# Minibinder designs against a Flavobacteriaceae lipocalin-like protein

The target is a lipocalin-like domain-containing protein from Flavobacteriaceae.

Target sequence: MKIKFLLLFLATGLFFSCSSDSDDDNSKEDSIVGVWQAYELKVNNDTASDDEKNARDLLAYLTAKECYVLSFEFKADLTVTIENSVEYLERDGFDIPCPTEKDTETTVYVYADGTLTYTDEDQQEISVDVTIDGDIMTVDAADLDIPNLSAGGQLLFKRK

Starting binder, the first baseline: QESRAEREERRRRWREGNETMVEIFRELLRDVGRDLIRGRRELEEYIETEGVVDEEEAERMLRQFEEDNEPLIRIIFGGNQ

Structure prediction before any mutation:
Amino acid sequence: MKIKFLLLFLATGLFFSCSSDSDDDNSKEDSIVGVWQAYELKVNNDTASDDEKNARDLLAYLTAKECYVLSFEFKADLTVTIENSVEYLERDGFDIPCPTEKDTETTVYVYADGTLTYTDEDQQEISVDVTIDGDIMTVDAADLDIPNLSAGGQLLFKRK
Amino acid sequence: QESRAEREERRRRWREGNETMVEIFRELLRDVGRDLIRGRRELEEYIETEGVVDEEEAERMLRQFEEDNEPLIRIIFGGNQ
């Protein structure tokens, strides 16, 4: 009896492995692993402030010239590297050039059940809801349930 | 298991991050807007001082300034034009 249960347990384990092998198995799985660049800020035009709408439009301007000021690299070893150039944006006459300086930080992350958790530079744990659909990662502001701030805002990242 | 208080703090920190980016973008756009206003005024003064008497040429110079800077002019001044 014990030997039969052990063999069935091993066969079940192999079955799960075989299922994983044959499923989809394309490199297009909805894995968080990879490099992601913020490219679009969606706002609710009915409830968003003028500053939020202008931020949407400025991020689109930067994206149109292939300038990405916020990016994440998630590695399979559960480290994430965050590159942030937002504070290095400066005007140059009538233009906003793409900055060459960035703040870089590497920390640990957990992504489970649609929730990304990582530690920020102030040693505080940040958790956000994250949806991945192919090459698009969406940070959903639905959990930001404050009417004037969470007006349906979403930050969209594309997989590099 | 995340408590209600922990969820509320998580949401607060996310909002603060987003507002910081929005605030930086706001100040940046205000600064560019001031530069655009001054730049157009300087072009108008140049047209008057250097004697650009052909009205069509003067208008073309101002239109070219607006076209050269159109993406940011649209963002800063243009909502519903």
């Amino acid at each position: 009896m014990k030997i039969k249960f052990l063999l069935l347990f091993l066969a079940t384990g192999l079955f799960f492995s075989c299922s994983s092998d044959s499923d989809d198995d394309n490199s297009k799985e909805d894995s968080i692993v990879g490099v992601w660049q913020a490219y679009e800020l969606k706002v609710n035009n009915d409830t968003a402030s003028d500053d939020e709408k202008n931020a949407r439009d400025l991020l689109a301007y930067l994206t149109a010239k292939e300038c990405y000021v916020l990016s994440f690299e998630f590695k399979a070893d559960l480290t994430v590297t965050i590159e942030n150039s937002v504070e290095y944006l400066e005007r140059d006459g009538f233009d906003i050039p793409c900055p060459t300086e960035k703040d870089t930080e590497t920390t640990v992350y957990v992504y489970a059940d649609g929730t990304l958790t990582y530690t920020d530079e102030d040693q505080q744990e940040i958790s956000v809801d994250v949806t991945i659909d192919g090459d698009i990662m969406t940070v959903d502001a639905a959990d930001l349930d404050i009417p004037n701030l969470s007006a349906g805002g979403q930050l969209l990242f594309k997989r590099k | 298991q995340e408590s209600r208080a922990e969820r509320e703090e998580r949401r607060r920190r996310w909002r603060e991050g987003n507002e910081t980016m929005v605030e930086i973008f706001r100040e940046l756009l205000r600064d560019v807007g001031r530069d655009l206003i001054r730049g157009r005024r300087e072009l108008e003064e140049y047209i008057e001082t250097e004697g650009v008497v052909d009205e069509e040429e003067a208008e073309r110079m101002l239109r070219q300034f607006e076209e050269d800077n159109e993406p940011l002019i649209r963002i800063i001044f243009g909502g519903n034009q």

All structures and effects on binding described here were computed, and none was measured in a laboratory.

## 1. Design with L28->Y

The mutation L28->Y, in the binder's second helix, gave a far poorer predicted binder and was dropped. In the baseline, L28 lay against target L89, E90, R91 and I96, all in a loop. With tyrosine, the binder could not be placed on the target reliably, so no new contacts could be read. A rigid ring with a polar hydroxyl may have been a poor fit for the space that leucine filled.

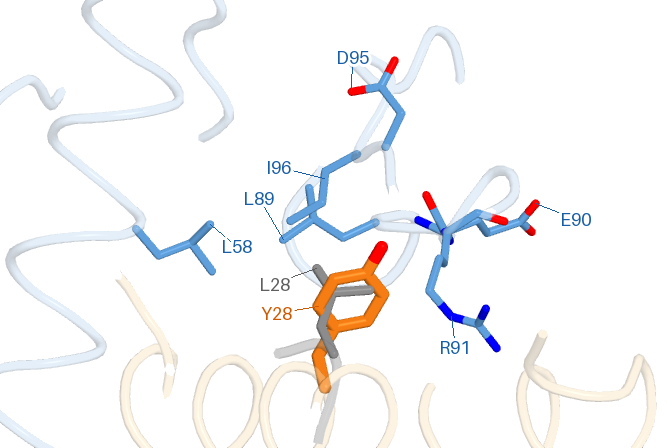
L28->Y is shown with target L58, L89, E90, R91, D95 and I96, the old side chain in gray, the new one in orange and the target's residues in blue. Each close-up shows one of several predicted models, with close polar atoms joined by dashes; the description keeps to bonds found in a majority of the models.

## 2. Design with R11->I and F65->L

Combining R11->I in the first helix with F65->L in the third made a much poorer predicted binder, and the baseline stood. Binder R11 had formed a salt bridge with target D143, while binder F65 had rested against target F94. Isoleucine cannot pair with an acid, and leucine offers less surface than an aromatic ring. Either loss could have mattered, but the mutations came together and the resulting pose was too uncertain to interpret.

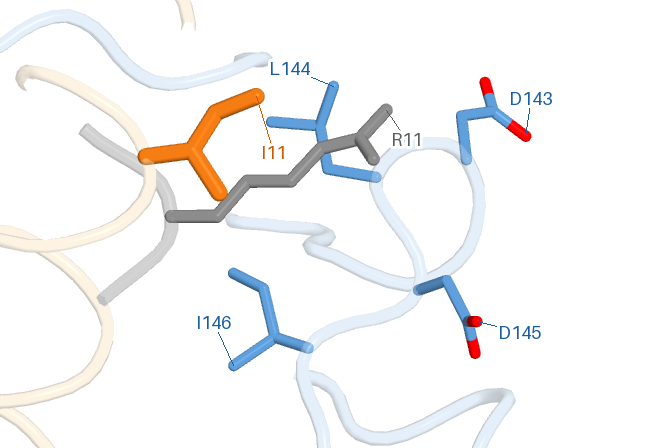
R11->I is shown with target D143, L144, D145 and I146.

## 3. Design with D31->N and F65->Y

The design carrying D31->N in the second helix and F65->Y in the third was a poorer predicted binder, so neither was kept. Binder D31 had touched target R91, and asparagine removed a negative charge beside that arginine. Tyrosine preserved the ring at binder position 65 but added a hydroxyl to a side chain that had met the nonpolar target F94. No dependable pose emerged, and the cost could not be assigned to either mutation.

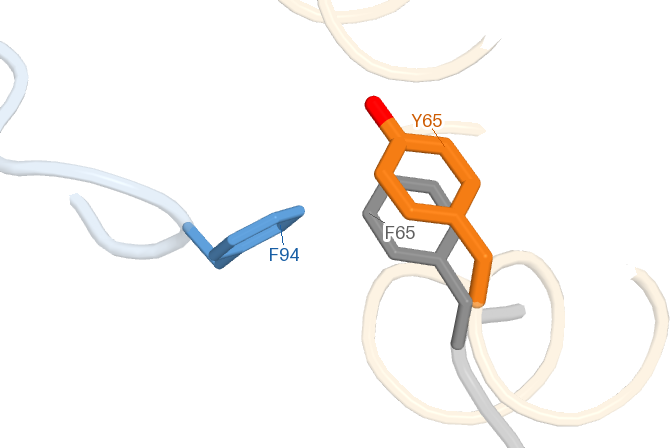
F65->Y is shown with target F94.

## 4. Design with R10->E and L72->A

A far poorer predicted binder came from R10->E in the first helix together with L72->A in the third, and both were discarded. Binder R10 had made a salt bridge with target D143 and a hydrogen bond to the backbone of target S127. Binder L72 had nestled against target Y61, D95 and I96. The pair thus reversed a complementary charge and removed most of a hydrophobic side chain. Both are plausible causes, although the variant's placement was too doubtful to confirm either.

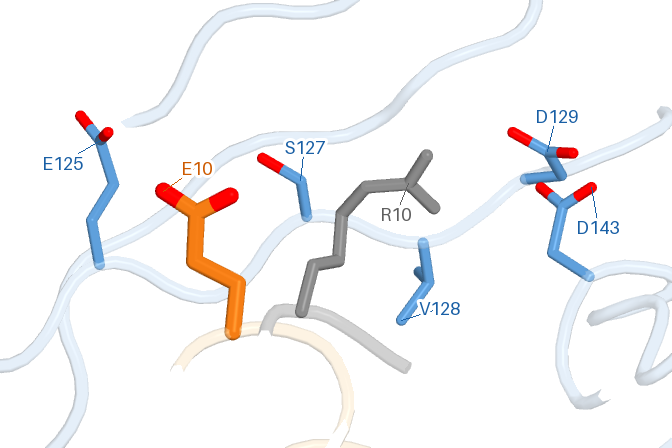
R10->E is shown with target E125, S127, V128, D129 and D143, the variant laid onto the earlier design's pose.

## 5. Design with W14->Y and E70->A

With W14->Y in the first helix and E70->A in the third, the design was a better predicted binder and became the baseline. Binder W14 had lain on the hydrophobic target residues V128, V139 and L144, whereas Y14 had no consistent partner. Binder position 70 made no lasting contact before or after.

The pose also shifted: binder I24 left target E87, and binder L28 lost touch with target R91 and I96. These losses do not explain an improvement. The smaller ring may have let the first helix settle differently, or alanine may have helped by favoring a helix and removing an acid from the binder of an acidic target. Neither mutation was tried alone.

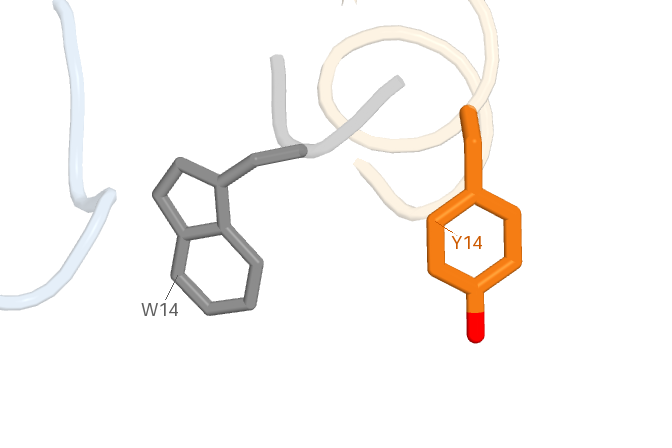
W14->Y is shown with the old binder laid onto the new pose and no target residue near enough to draw.

## 6. Design with L72->I

L72->I, in the third helix, produced a poorer predicted binder and was not retained. Leucine had reached both Y61 and D95 on the target, but isoleucine reached only Y61. Elsewhere, binder L28 regained contact with target I96. The two side chains have the same size, so shape was the likely issue: isoleucine branches next to the backbone, which limits its reach and suits a helix somewhat less well.

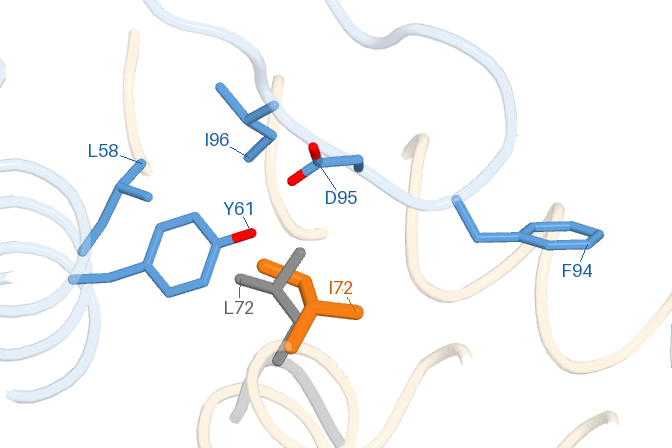
L72->I is shown with target L58, Y61, F94, D95 and I96.

## 7. Design with S3->R

After S3->R, in the loop at the binder's N-terminus, the design was a comparable predicted binder, and the baseline was unchanged. Serine had made no steady contact. The arginine came close to target R91, bringing two positive charges together. A flexible, exposed terminus may have been able to accommodate that repulsion at little cost.

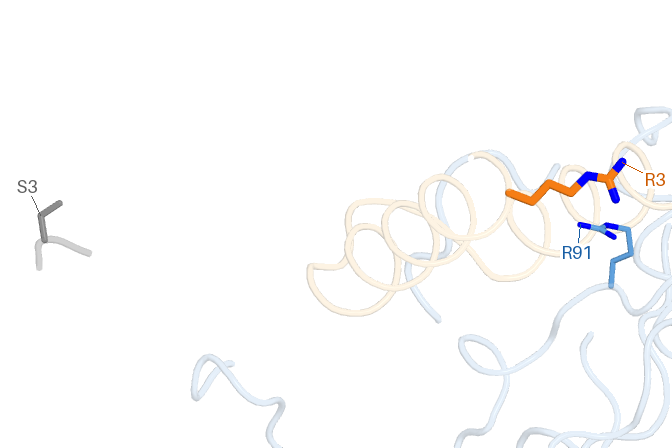
S3->R is shown with target R91, the old binder laid onto the new pose.

## 8. Design with N18->G

The design with N18->G, in the loop between the first two helices, was a poorer predicted binder and was set aside. Neither asparagine nor glycine engaged the target consistently, and the one change noted elsewhere was that binder L28 touched target I96. The contacts therefore did not account for the result. Glycine allows more backbone freedom and might have loosened the link between the helices.

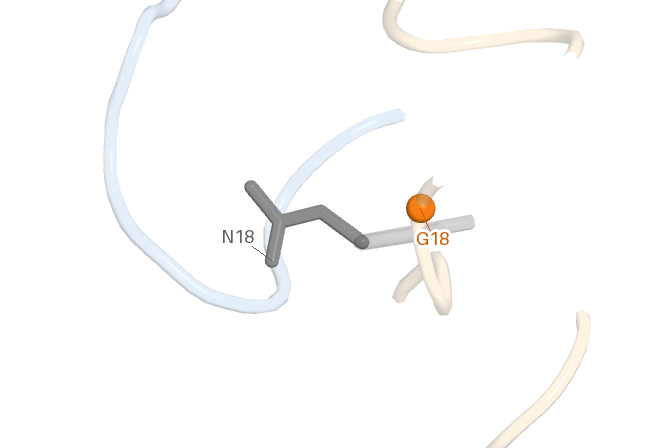
N18->G is shown with the old binder laid onto the new pose and no target residue within drawing range.

## 9. Design with R41->E and L72->M

Pairing R41->E in the second helix with L72->M in the third gave neither a better nor a poorer predicted binder, so the baseline remained. Binder position 41 had no regular target partner with either charge. At binder position 72, methionine kept the contact with target Y61 and exchanged target D95 for I96. A flexible nonpolar chain is a reasonable match for isoleucine, but any benefit was either negligible or offset by R41->E.

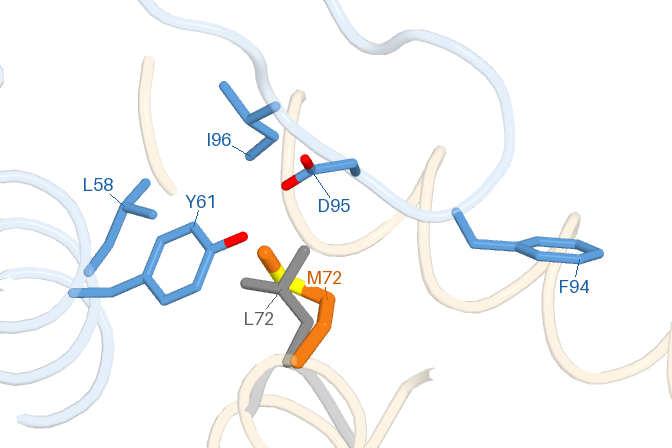
L72->M is shown with target L58, Y61, F94, D95 and I96.

## 10. Design with L28->N and D31->N

L28->N and D31->N, a turn apart on the second helix, yielded a far poorer predicted binder, and both were rejected. Binder L28 had sat against target L89 and E90, and binder D31 against target R91. The variant had no trustworthy pose. A short polar amide would be expected to replace leucine badly beside target L89, in keeping with the sensitivity of this position in design 1. However, D31->N had also been part of the poorer design 3 and may have contributed.

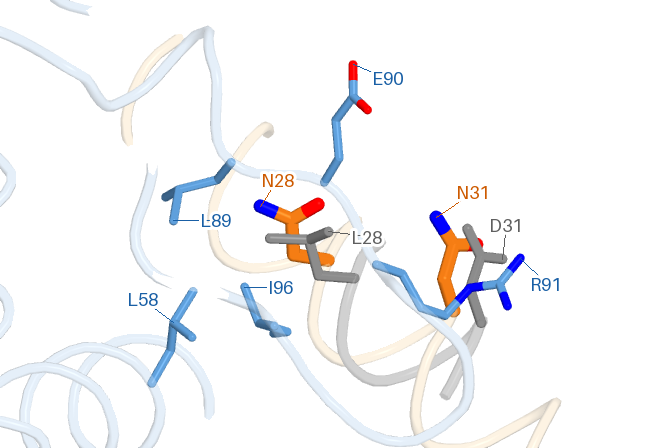
L28->N and D31->N are shown with target L58, L89, E90, R91 and I96.

## 11. Design with L36->F

Introducing L36->F in the second helix made a poorer predicted binder, and leucine stayed. Both side chains touched target F94, but the surrounding contacts rearranged. Binder R15 gained target E87, and binder L28 and L72 gained target I96. Meanwhile, binder V32 lost target I96 and binder I75 lost target Y61. The larger ring probably disturbed the fit of neighboring side chains, outweighing any advantage of an aromatic partner for target F94.

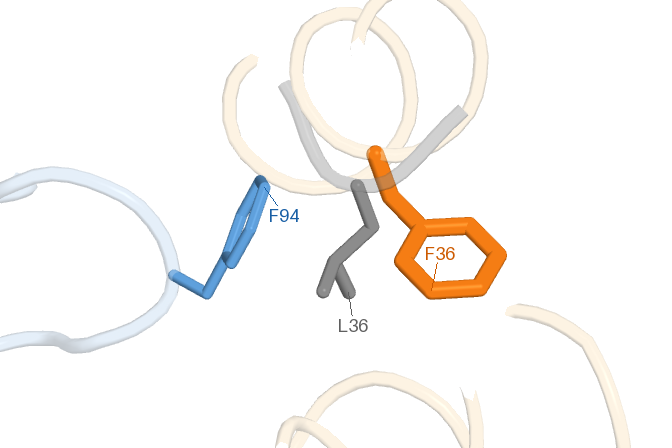
L36->F is shown with target F94.

## 12. Design with R30->E and L72->M

R30->E in the second helix, joined by L72->M in the third, gave a better predicted binder, and both passed into the new baseline. Binder position 30 had no stable target contact in either form. Binder M72 again held target Y61 and traded target D95 for I96, while binder R10 gained a hydrogen bond to the backbone of target L89.

Design 9 had carried the same methionine on the same baseline without a gain, so the accompanying mutation appeared to matter. R30->E may have helped indirectly, or R41->E may have masked a benefit from methionine. The two comparisons could not distinguish these explanations.

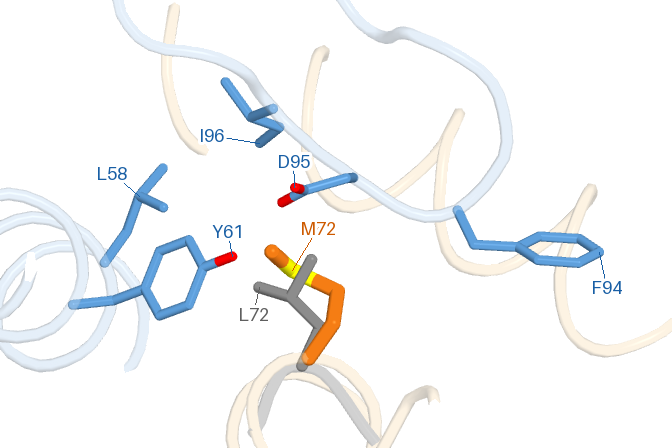
L72->M is shown with target L58, Y61, F94, D95 and I96.

## 13. Design with R10->Q

The first-helix mutation R10->Q left the design about as good a predicted binder as the baseline, and it was not adopted. Glutamine lost the arginine's hydrogen bond to the backbone of target L89. The salt bridge from binder R7 to target E101 and the hydrogen bond from binder R11 to target Y88 also disappeared.

In exchange, binder Y14 met target V86 and hydrogen bonded to target N84, and binder E2 was no longer close to the like charge of target E90. These changes may have balanced out, suggesting that the first helix had more than one workable arrangement.

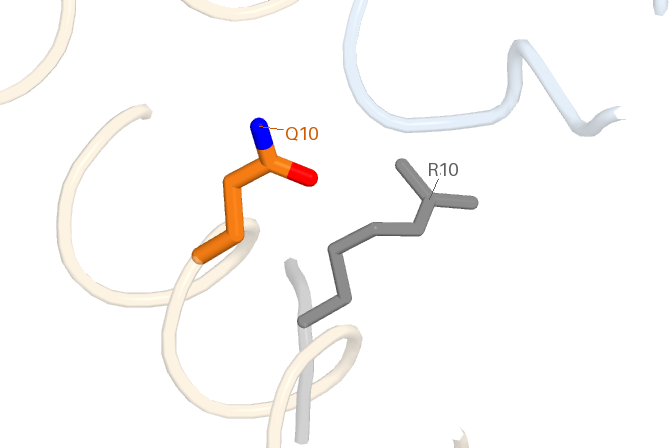
R10->Q is shown with the old binder laid onto the new pose and no target residue close enough to include.

## 14. Design with L28->M

A much poorer predicted binder resulted from L28->M in the second helix, and the baseline kept its leucine. Methionine preserved the contacts with target L89 and E90 and added target I96. Farther away, binder R7 lost its salt bridge to target E101 and binder R11 its hydrogen bond to target Y88, while binder E2 moved away from target E90.

Those same distant changes had accompanied a neutral outcome in design 13, so they did not readily explain this one. Together with the tyrosine and asparagine variants, the result suggested that this site depended on leucine's compact, branched shape as well as its hydrophobicity.

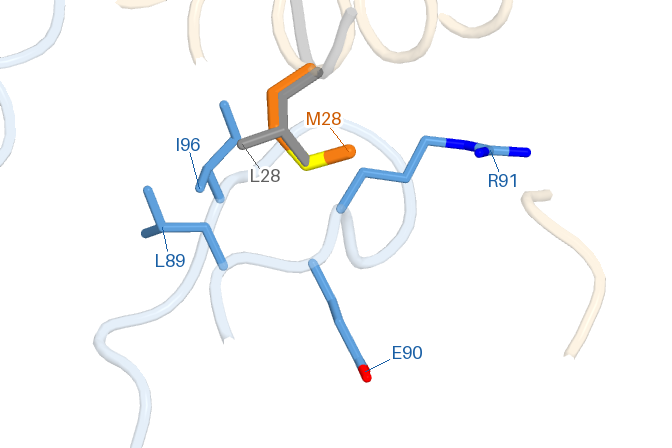
L28->M is shown with target L89, E90, R91 and I96.

## 15. Design with E19->W

E19->W, in the loop between the first two helices, made a better predicted binder and was carried into the baseline. Neither glutamate nor tryptophan held a persistent target contact, so direct interactions did not explain the gain. Removing a negative charge may have suited the acidic target, or the bulky ring may have restricted the loop's conformation. Although the mutation was isolated, its mechanism remained uncertain.

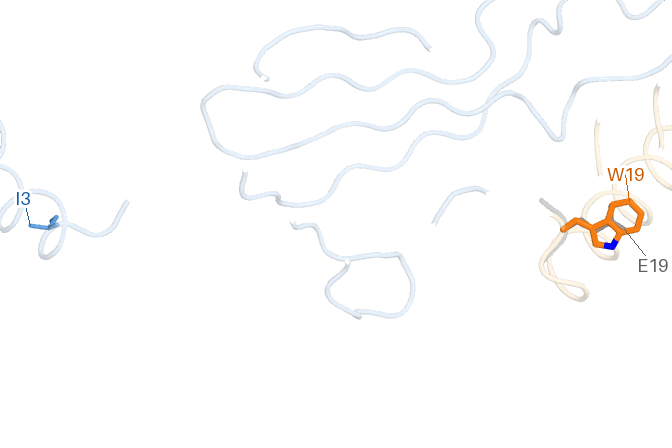
E19->W is shown with target I3.

## 16. Design with T20->Q

With T20->Q in the same loop, the design was a far poorer predicted binder, and the baseline was retained. Threonine had only grazed target N148. Glutamine found no steady partner, and the pose shifted. Binder R7 lost its salt bridge to target E101, and binder R10 exchanged a hydrogen bond to the backbone of target E87 for contact with target I126. Binder L28 picked up target I96, and binder E2 left the vicinity of target E90.

So faint a contact seemed unlikely to account for so large an effect. Threonine often caps the start of a helix, and here it may have set the geometry leading into the second helix, and with it the placement of the first.

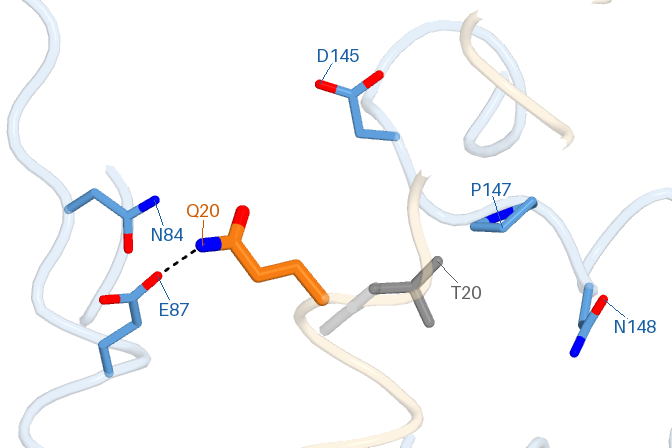
T20->Q is shown with target N84, E87, D145, P147 and N148.

## The best design

Design 15 was the best overall, a far better predicted binder than the start, with a confidently modelled interface. It carried W14->Y, E19->W, R30->E, E70->A and L72->M. Of these residues, only M72 touched the target consistently.

Final sequence: QESRAEREERRRRYREGNWTMVEIFRELLEDVGRDLIRGRRELEEYIETEGVVDEEEAERMLRQFEEDNAPMIRIIFGGNQ

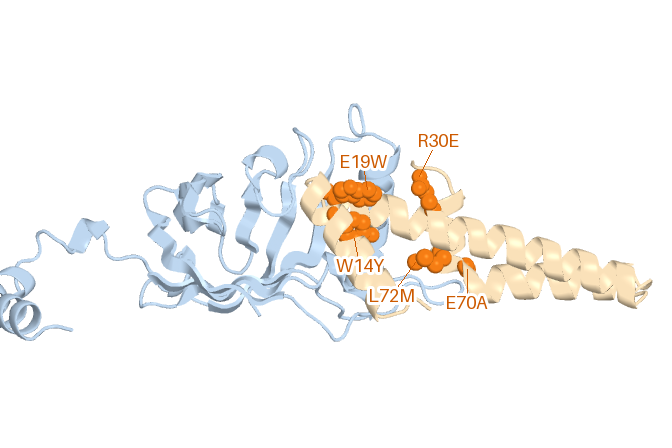
The whole final complex is shown with the target in pale blue, the binder in pale orange and the side chains that differ from the start as orange spheres.

## What the predictions favor

The predictions favored a hydrophobic face on the binder's second helix. Binder F25 covered target A55, L58, L59 and L89, flanked by binder V22, I24 and L29, while binder L28 met target L89 and E90. Target F94 was surrounded by binder V32, D35, L36, F65 and N69. On the third helix, binder P71, M72 and I75 lay against target Y61. Many of these positions were never varied, so their support came from the modelled structure alone.

Complementary charges bordered this core. Binder R26 paired with target D51, and binder D35 with target R91. The first helix, which had started near target D143, ended with its R7 paired to target E101, R11 to target E87 and D103, and R15 to target E87. Binder position 10 tolerated glutamine.

The predictions favored keeping leucine at binder positions 28 and 36, leucine or methionine at 72, and N18 and T20 in the connecting loop, where tryptophan was preferred to glutamate at 19. They argued against tyrosine or methionine at 28, phenylalanine at 36, isoleucine at 72, glycine at 18 and glutamine at 20. Binder D31 and F65 also seemed worth preserving, though they were changed only in paired mutations. Extra contacts were a poor guide: several poorer predicted binders gained one with target I96, while mutations outside the direct interface could move the prediction in either direction.